A binder at this site has to satisfy two kinds of chemistry at once. The target, the DNA polymerase beta domain region of an archaeal protein, presents hydrophobic side chains alongside carboxylates and loop arginines, and covering nonpolar surface near charged groups risks stripping those groups of water. Everything I say here about structures and binding comes from computational prediction, with nothing measured.

The target sequence is: MQRNLPKRVIEVAEKLKEALYKRGIKISGIYLFGSYARGDYLKRSDIDLIVVSDDWEGVAFLKRLDIVNEIIWKEKLGNVEVIPVTTEELKRKESIVLRDARKYWIRVL

The starting design, a 76-residue minibinder, is: HLSPEKQKLIQDNKDKIIMRKHLYGDKGALLKAEYKKAKGDKKRQKAIKKEMKALVPYLKKKVQQRKDDIQNIINQ

Predicted structure:
């Protein structure tokens, strides 16, 4: 763990990792971006995470979102938004959102 | 009149709408490129086109959820 991240961010990331592992999806990294990474978050702000796994390969993006959103709901993780990508998708410079987040993201796991 | 906290929450939700439009636009462009690369593979092209067609309604749903959240903050 690096930096003084809020305990809630760490707890959310760990619960996501464990729940995804049980579903056969091994996480290679979780990155924090958005207001929590910038330090200008409010209590009601979303926690924004990029969840990286090559086990997403061959899984349609909307199906990945269904999987992670079900976990967020069942585990009662609160206001959490996840971008589920592979390592190759993370590297693509065509993604403005990921390219911009890379400038300041914080690795949580 | 809206408190500074509410104003920031509303702006954050507006920024999330913009972020979602960019994210799904990026995904749409990638699917278009994959569709072109799959020339001659009708089954793969059909699957890619199905995902492309699903992106827009999904985006509209998520944008509407954020607009509803903005209205709820205003009404608090």
């Amino acid at each position: 763990m690096q930096r003084n991240l809020p305990k809630r961010v760490i707890e959310v990331a760990e619960k996501l990792k464990e729940a995804l592992y049980k579903r056969g999806i091994k996480i290679s990294g979780i990155y924090l971006f958005g207001s929590y990474a910038r330090g200008d978050y409010l209590k009601r702000s979303d926690i924004d995470l990029i969840v990286v796994s090559d086990d997403w390969e061959g899984v349609a993006f909307l199906k990945r979102l269904d999987i992670v959103n079900e976990i967020i709901w069942k585990e009662k993780l609160g206001n959490v938004e996840v971008i589920p990508v592979t390592t190759e998708e993370l590297k693509r410079k065509e993604s403005i959102v990921l390219r911009d987040a890379r400038k300041y993201w914080i690795r949580v796991l | 009149h809206l408190s500074p906290e509410k104003q920031k929450l509303i702006q954050d939700n507006k920024d999330k709408i913009i972020m979602r439009k960019h994210l799904y636009g990026d995904k749409g462009a990638l699917l278009k490129a994959e569709y072109k690369k799959a020339k001659g593979d009708k089954k793969r092209q059909k699957a890619i086109k199905k995902e492309m067609k699903a992106l827009v309604p999904y985006l509209k749903k998520k944008v509407q959820q954020r607009k509803d959240d903005i209205q709820n903050i205003i009404n608090q």

The binder's first helix supplies most of the interface, running from K8 and L9, against target L42, to L30, against target R92. Its second helix adds nonpolar packing and salt bridges, and its tail reaches target R44. Each round edits the best design so far and is judged against it.

Round 1 makes R66N, in the second helix. In its presence, predicted binding to the target appears unaffected, and the edit is not kept. The arginine forms salt bridges with target D46 and E81, whereas asparagine finds no lasting partner. Elsewhere, binder K8 loses its hydrogen bond to the backbone of target D40, while binder K27 gains a salt bridge to target E89 that may offset the losses.

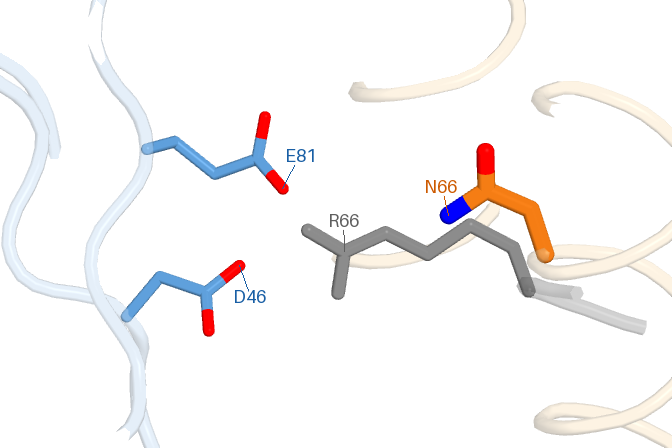
R66N, with the old side chain in gray, the new one in orange, and target D46 and E81 in blue. Here and below, any dashes link polar atoms that lie close in one sampled model; the text counts only contacts that most of the models share.

With R66L/Q76K in round 2, the binder is predicted to bind less tightly. The edits remove the arginine paired with target D46 and E81 and the tail glutamine hydrogen-bonded to target R44. The variant cannot be placed reliably. Leucine facing acids and lysine facing arginine both seem poor matches, but I cannot separate their effects.

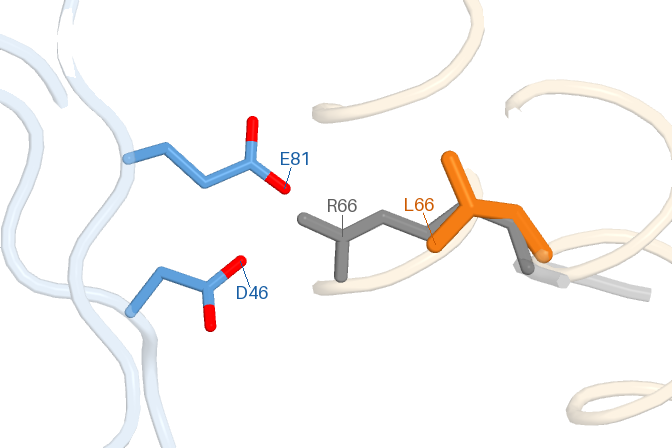
R66L, laid onto the earlier design's pose, with target D46 and E81.

Here's my read on round 3, L23S: probably a loss in computed affinity. This first-helix leucine rests against target F61 and I83, and with serine no dependable binding arrangement emerges. A small hydroxyl side chain presumably leaves that hydrophobic surface poorly covered.

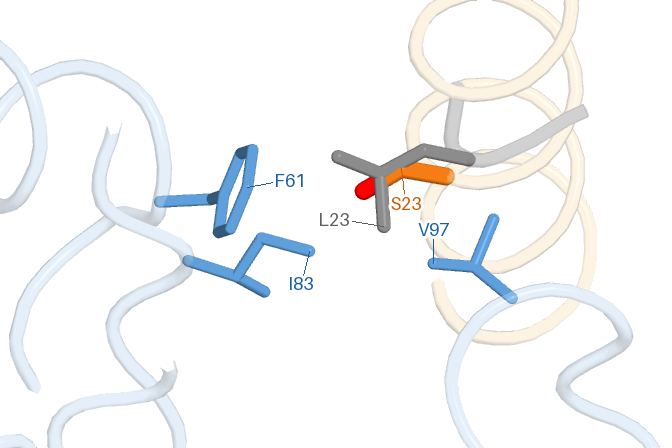
L23S beside target F61, I83 and V97.

In the presence of H22W, round 4's edit, modelled binding appears diminished. The histidine, on the first helix, only grazes target I96 and V97. Tryptophan offers more nonpolar surface but may be too bulky here, although the resulting complex is too uncertain to show a clash.

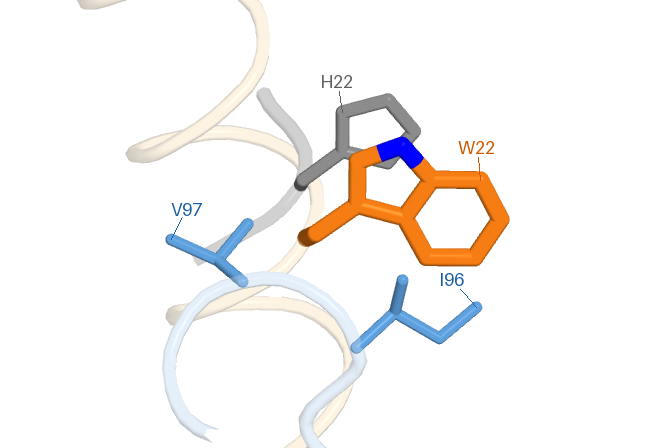
H22W beside target I96 and V97.

With K16A in round 5, the binder is expected to hold the target less tightly. The lysine reaches from the first helix to both D46 and D48 of the target, and alanine can pair with neither. The variant has no well-defined placement, and I infer that a positive charge at these acids helps anchor the helix.

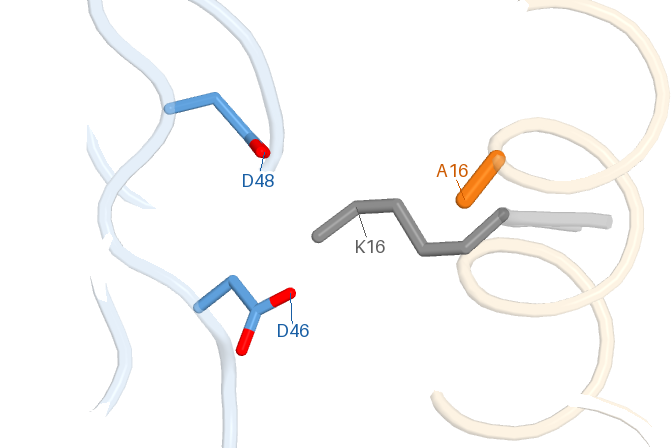
K16A beside target D46 and D48.

Round 6 is Y58I, which I read as a probable loss in predicted affinity. The tyrosine, on the second helix, lies against target L62 and L65. Where isoleucine would sit is unresolved, but a shorter, beta-branched side chain may fail to span the surface that the ring covers, hydrophobic though it is.

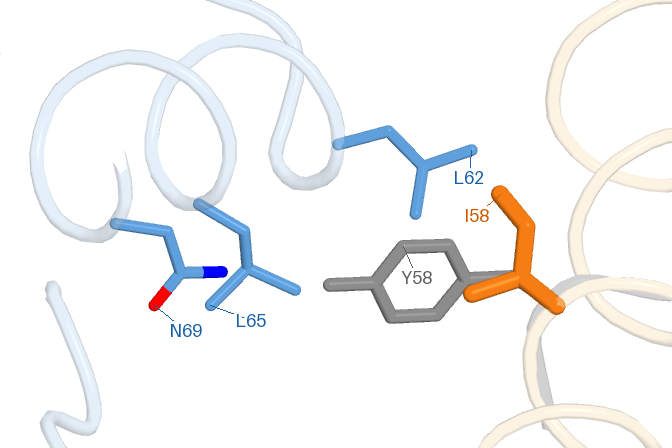
Y58I beside target L62, L65 and N69.

Round 7 brings K27Q, and in its presence predicted binding appears greatly enhanced. This becomes the best design so far. Both lysine and glutamine lean from the first helix onto target F61, so the contacts do not explain the gain. One possibility is that a neutral amide costs less than a charge to shield from water beside that ring.

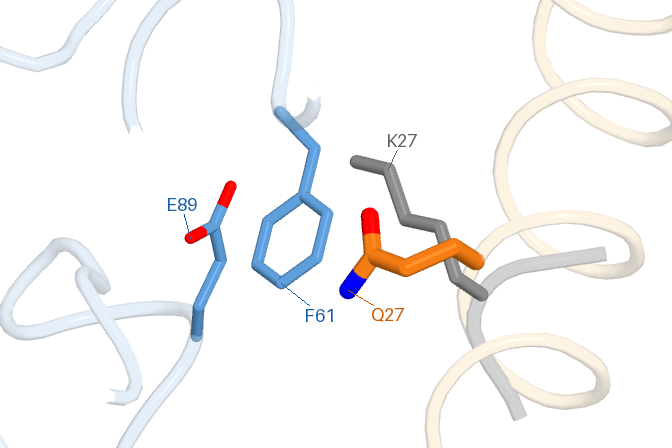
K27Q beside target F61 and E89.

With M19F in round 8, the binder appears to bind less tightly in the prediction. Methionine at this first-helix position contacts target F33 and V97. Phenylalanine keeps both and adds target I83, while binder K16 gains packing against target D46. The extra contact brings no net benefit, perhaps because a rigid ring fits less comfortably than a flexible thioether.

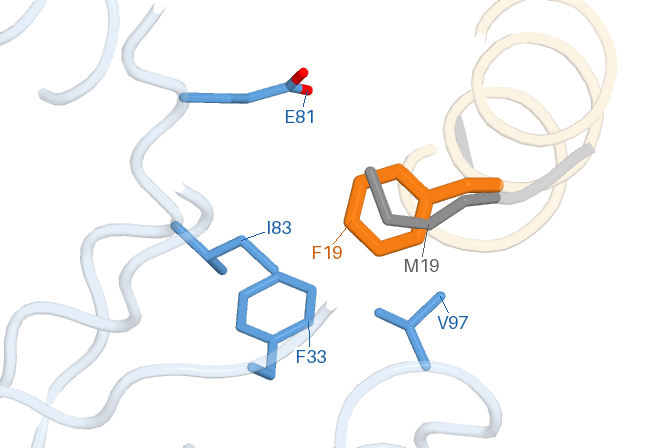
M19F beside target F33, E81, I83 and V97.

My read on round 9, Q76E, is a probable gain in modelled affinity, and the edit is carried forward with K27Q. In the design being edited, the terminal glutamine only brushes target R44, whereas glutamate forms a salt bridge with it. The two side chains are nearly the same shape, which points to complementary charge as the reason.

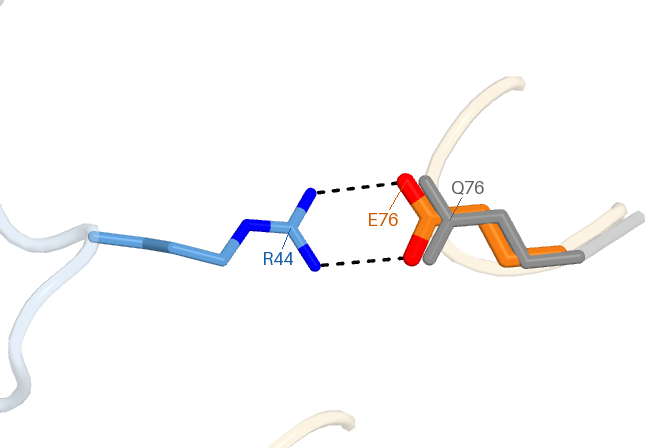
Q76E beside target R44.

Round 10 repeats M19F, now on the design carrying Q76E, and in its presence computed binding again appears diminished. As before, the ring adds target I83 to the methionine's contacts with F33 and V97. Seeing the same result on both backgrounds strengthens my suspicion that the ring fits this spot poorly.

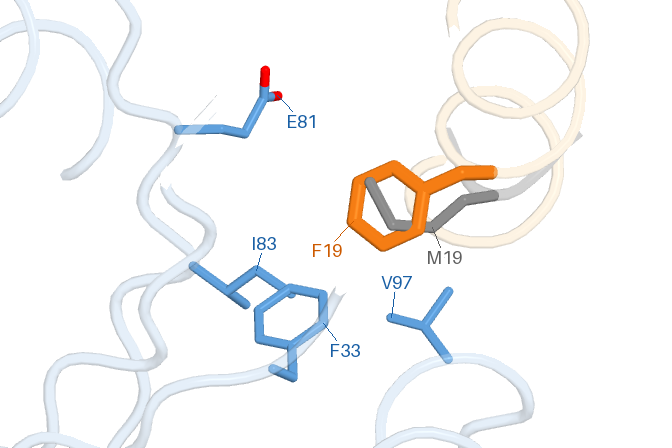
M19F with target F33, E81, I83 and V97.

With D12H/D26W, both on the first helix, the round 11 binder is predicted to bind about as tightly, and neither edit is kept. Binder H12 skims target S35, D40 and S45, where aspartate skimmed only S45. Binder W26 trades a salt bridge to target R92 for broad packing across V85, E89, R92, E94 and L98, retaining S95. Binder K8 also loses its salt bridge to target D40 and an unfavorable approach to target R38. These gains and losses may cancel.

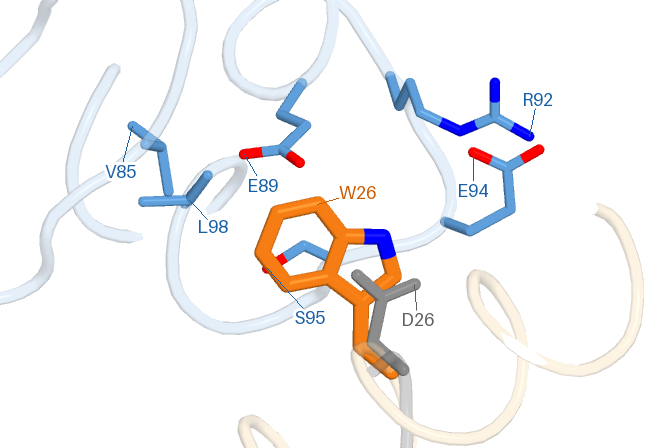
D26W beside target V85, E89, R92, E94, S95 and L98.

Here's my read on L23Y in round 12: probably a loss in predicted affinity. Tyrosine meets target F61 and I83 just as leucine does, but binder M19, one turn away, comes off target F33. The larger side chain may disturb its neighbor's packing, and its hydroxyl may be unwelcome on a nonpolar surface.

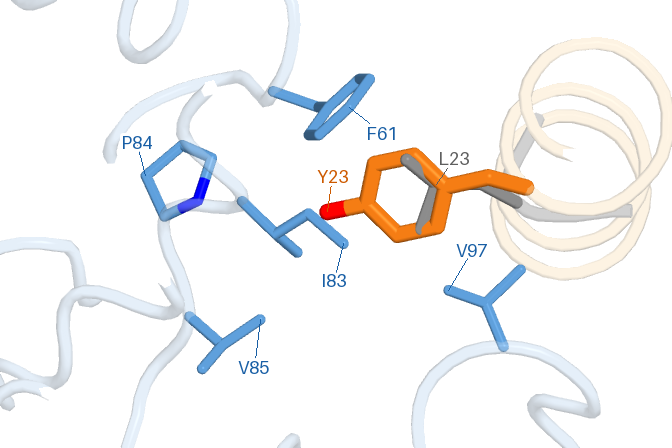
L23Y beside target F61, I83, P84, V85 and V97.

In the presence of M19S in round 13, modelled binding appears unaffected, so methionine stays. Serine gives up target F33 and makes only glancing contact with V97, while binder Y24 picks up target L65, possibly in compensation. Position 19 seems to tolerate losing bulk better than gaining a ring.

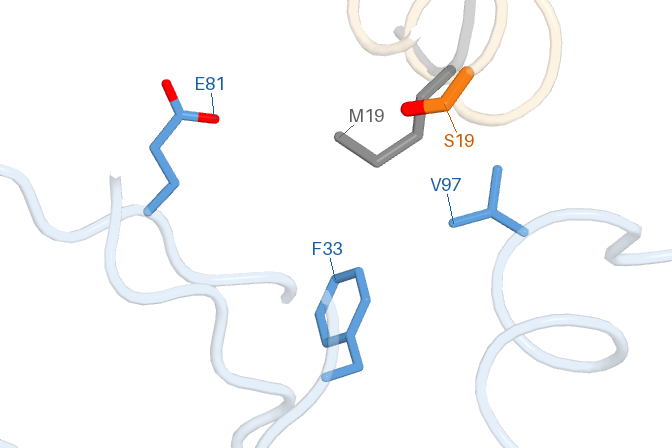
M19S beside target F33, E81 and V97.

With D12Q/R20F in round 14, the binder is predicted to bind more tightly, and both first-helix edits join the best design so far. Glutamine hydrogen-bonds to target S45, which aspartate hardly reached. Phenylalanine lies against target E81 in place of the arginine's salt bridge, and binder K62 now pairs with that acid, which may be why the arginine can be spared. Binder K8 loses both its salt bridge to target D40 and its proximity to the like-charged target R38. Neither edit can be credited alone.

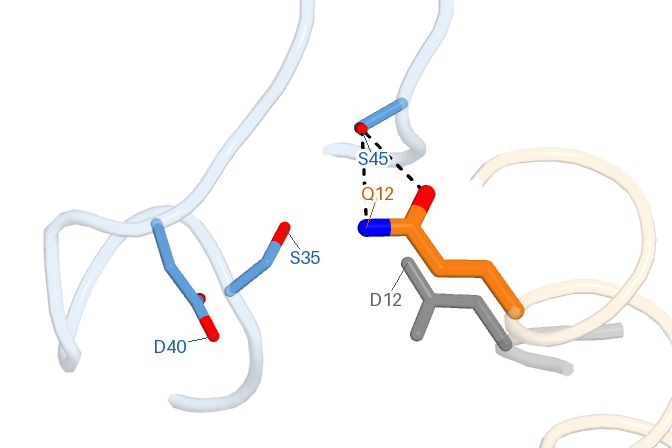
D12Q beside target S35, D40 and S45.

Round 15 is L23F, and I read it as a probable loss in computed affinity. Phenylalanine retains target F61 and I83 and adds V97, and binder D26 gains a hydrogen bond to the backbone of target I96. Those contacts do not account for a loss. Since this ring has no hydroxyl, size or shape is the likelier problem shared with tyrosine.

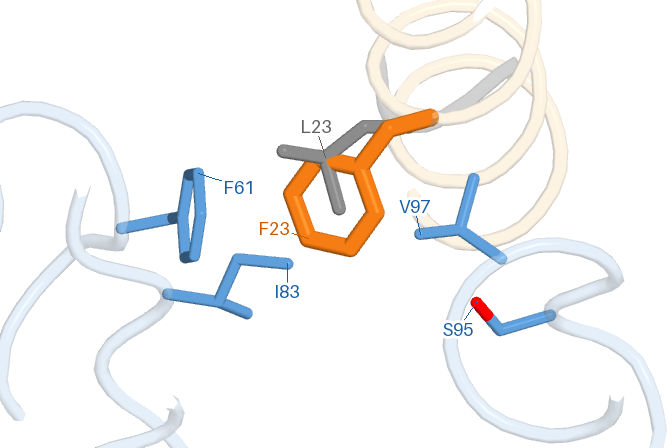
L23F beside target F61, I83, S95 and V97.

In the presence of D26T in round 16, predicted binding appears unchanged, and aspartate stays. In this background the aspartate simply rests on target S95, and threonine extends that contact to target E94. Taken with the tryptophan variant, this suggests that the target loop here accepts quite different side chains.

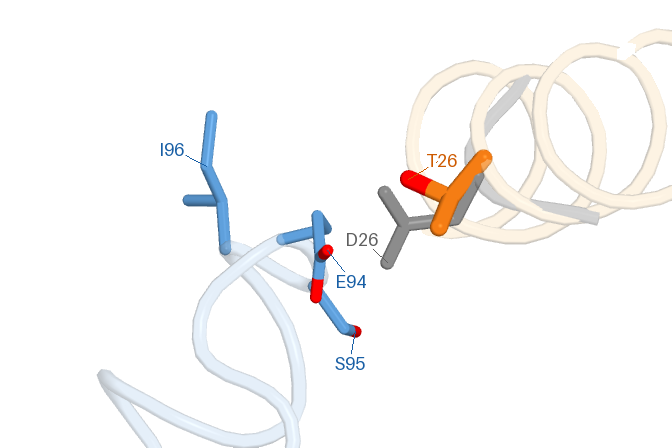
D26T beside target E94, S95 and I96.

With Q27I in round 17, the binder is expected to bind just as tightly, so glutamine remains. Isoleucine also sits against target F61. Binder E51 gains a hydrogen bond to that residue's backbone, while binder L23 loses contact with it. That an amide and a hydrocarbon serve equally well suggests the earlier gain here comes from removing lysine.

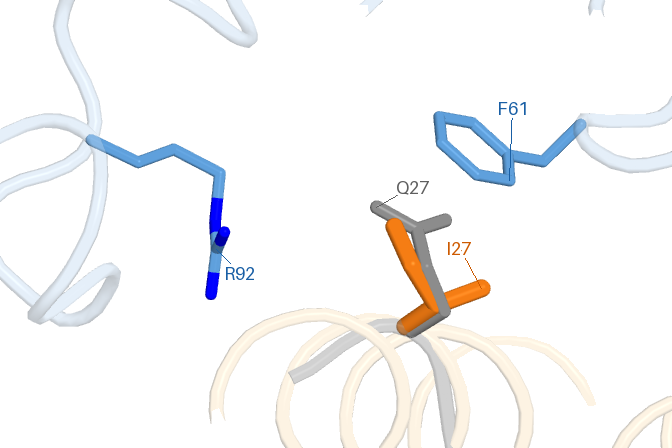
Q27I beside target F61 and R92.

Here's my read on round 18, L9E: probably no real difference in predicted affinity, and leucine stays. Early in the first helix, it contacts target L42 and R44, while glutamate keeps L42 and forms a salt bridge with R44. Binder Q12 gains contact with target L42 and a hydrogen bond to the backbone of target D40, but binder E5 and K16 lose their packing against target L42 and D46, respectively. It looks like an even trade.

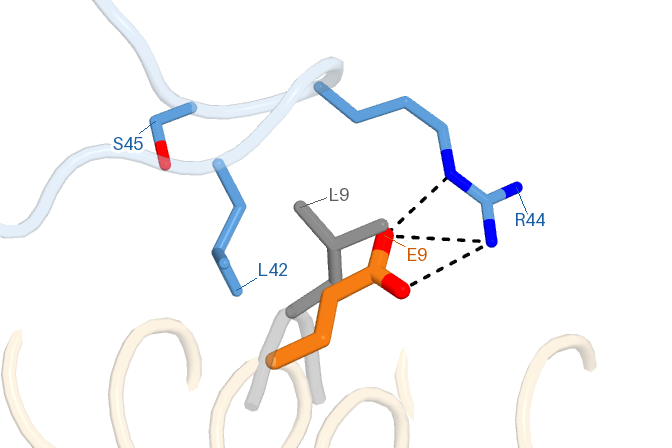
L9E beside target L42, R44 and S45.

In the presence of F20L/L23Y in round 19, modelled binding appears diminished. Leucine scarcely reaches target E81, which the phenylalanine lay against. Tyrosine adds target V97 and L98 to F61 and I83, but binder M19 again loses target F33. L23Y was unfavorable by itself and could explain the result, leaving the effect of F20L uncertain.

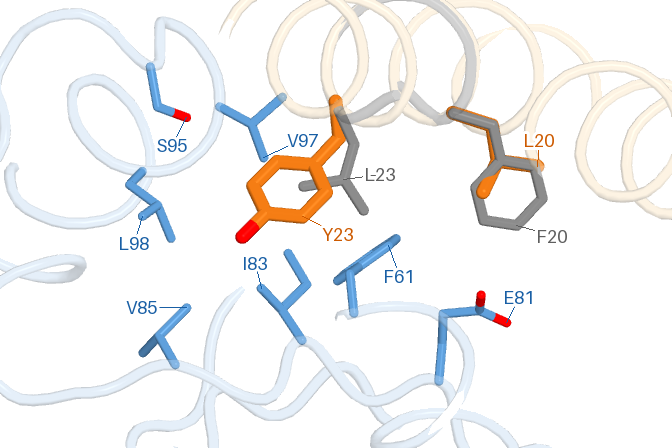
F20L/L23Y beside target F61, E81, I83, V97 and L98.

The best design overall is the one from round 14, carrying D12Q/R20F/K27Q/Q76E. It is predicted to bind far better than the start, and its interface is modelled with confidence.

Its sequence is: HLSPEKQKLIQQNKDKIIMFKHLYGDQGALLKAEYKKAKGDKKRQKAIKKEMKALVPYLKKKVQQRKDDIQNIINE

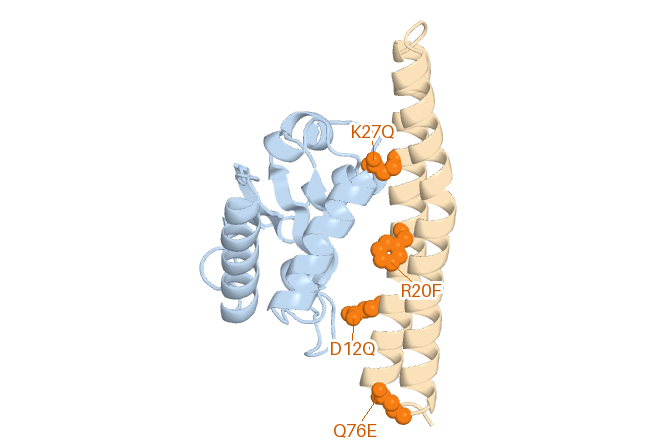
The whole final complex, with the target in pale blue, the binder in pale orange, and side chains that differ from the start as orange spheres.

For this target, the predictions favor well-fitted hydrophobic side chains: leucine at binder position 23 against target F61 and I83, and tyrosine at 58 across target L62 and L65. At binder position 27, also against target F61, they favor an uncharged residue, with glutamine and isoleucine serving about equally. On the polar surface they favor lysine at binder position 16 for target D46 and D48, and glutamate at 76 for target R44. Binder Q12 and F20 are favored as a pair, meeting target S45 and E81 while binder K62 and R66 supply that acid's countercharge.

Binder positions 9 and 26 look permissive, and serine at 19 and asparagine at 66 are tolerated. The predictions disfavor, on the binder, phenylalanine at 19, tryptophan at 22, serine or either tested aromatic at 23, alanine at 16, lysine at 27, isoleucine at 58, and the combination R66L/Q76K. Around target F33, I83 and V97 in particular, they argue against adding rings, which can touch more of the target and still lower the predicted affinity.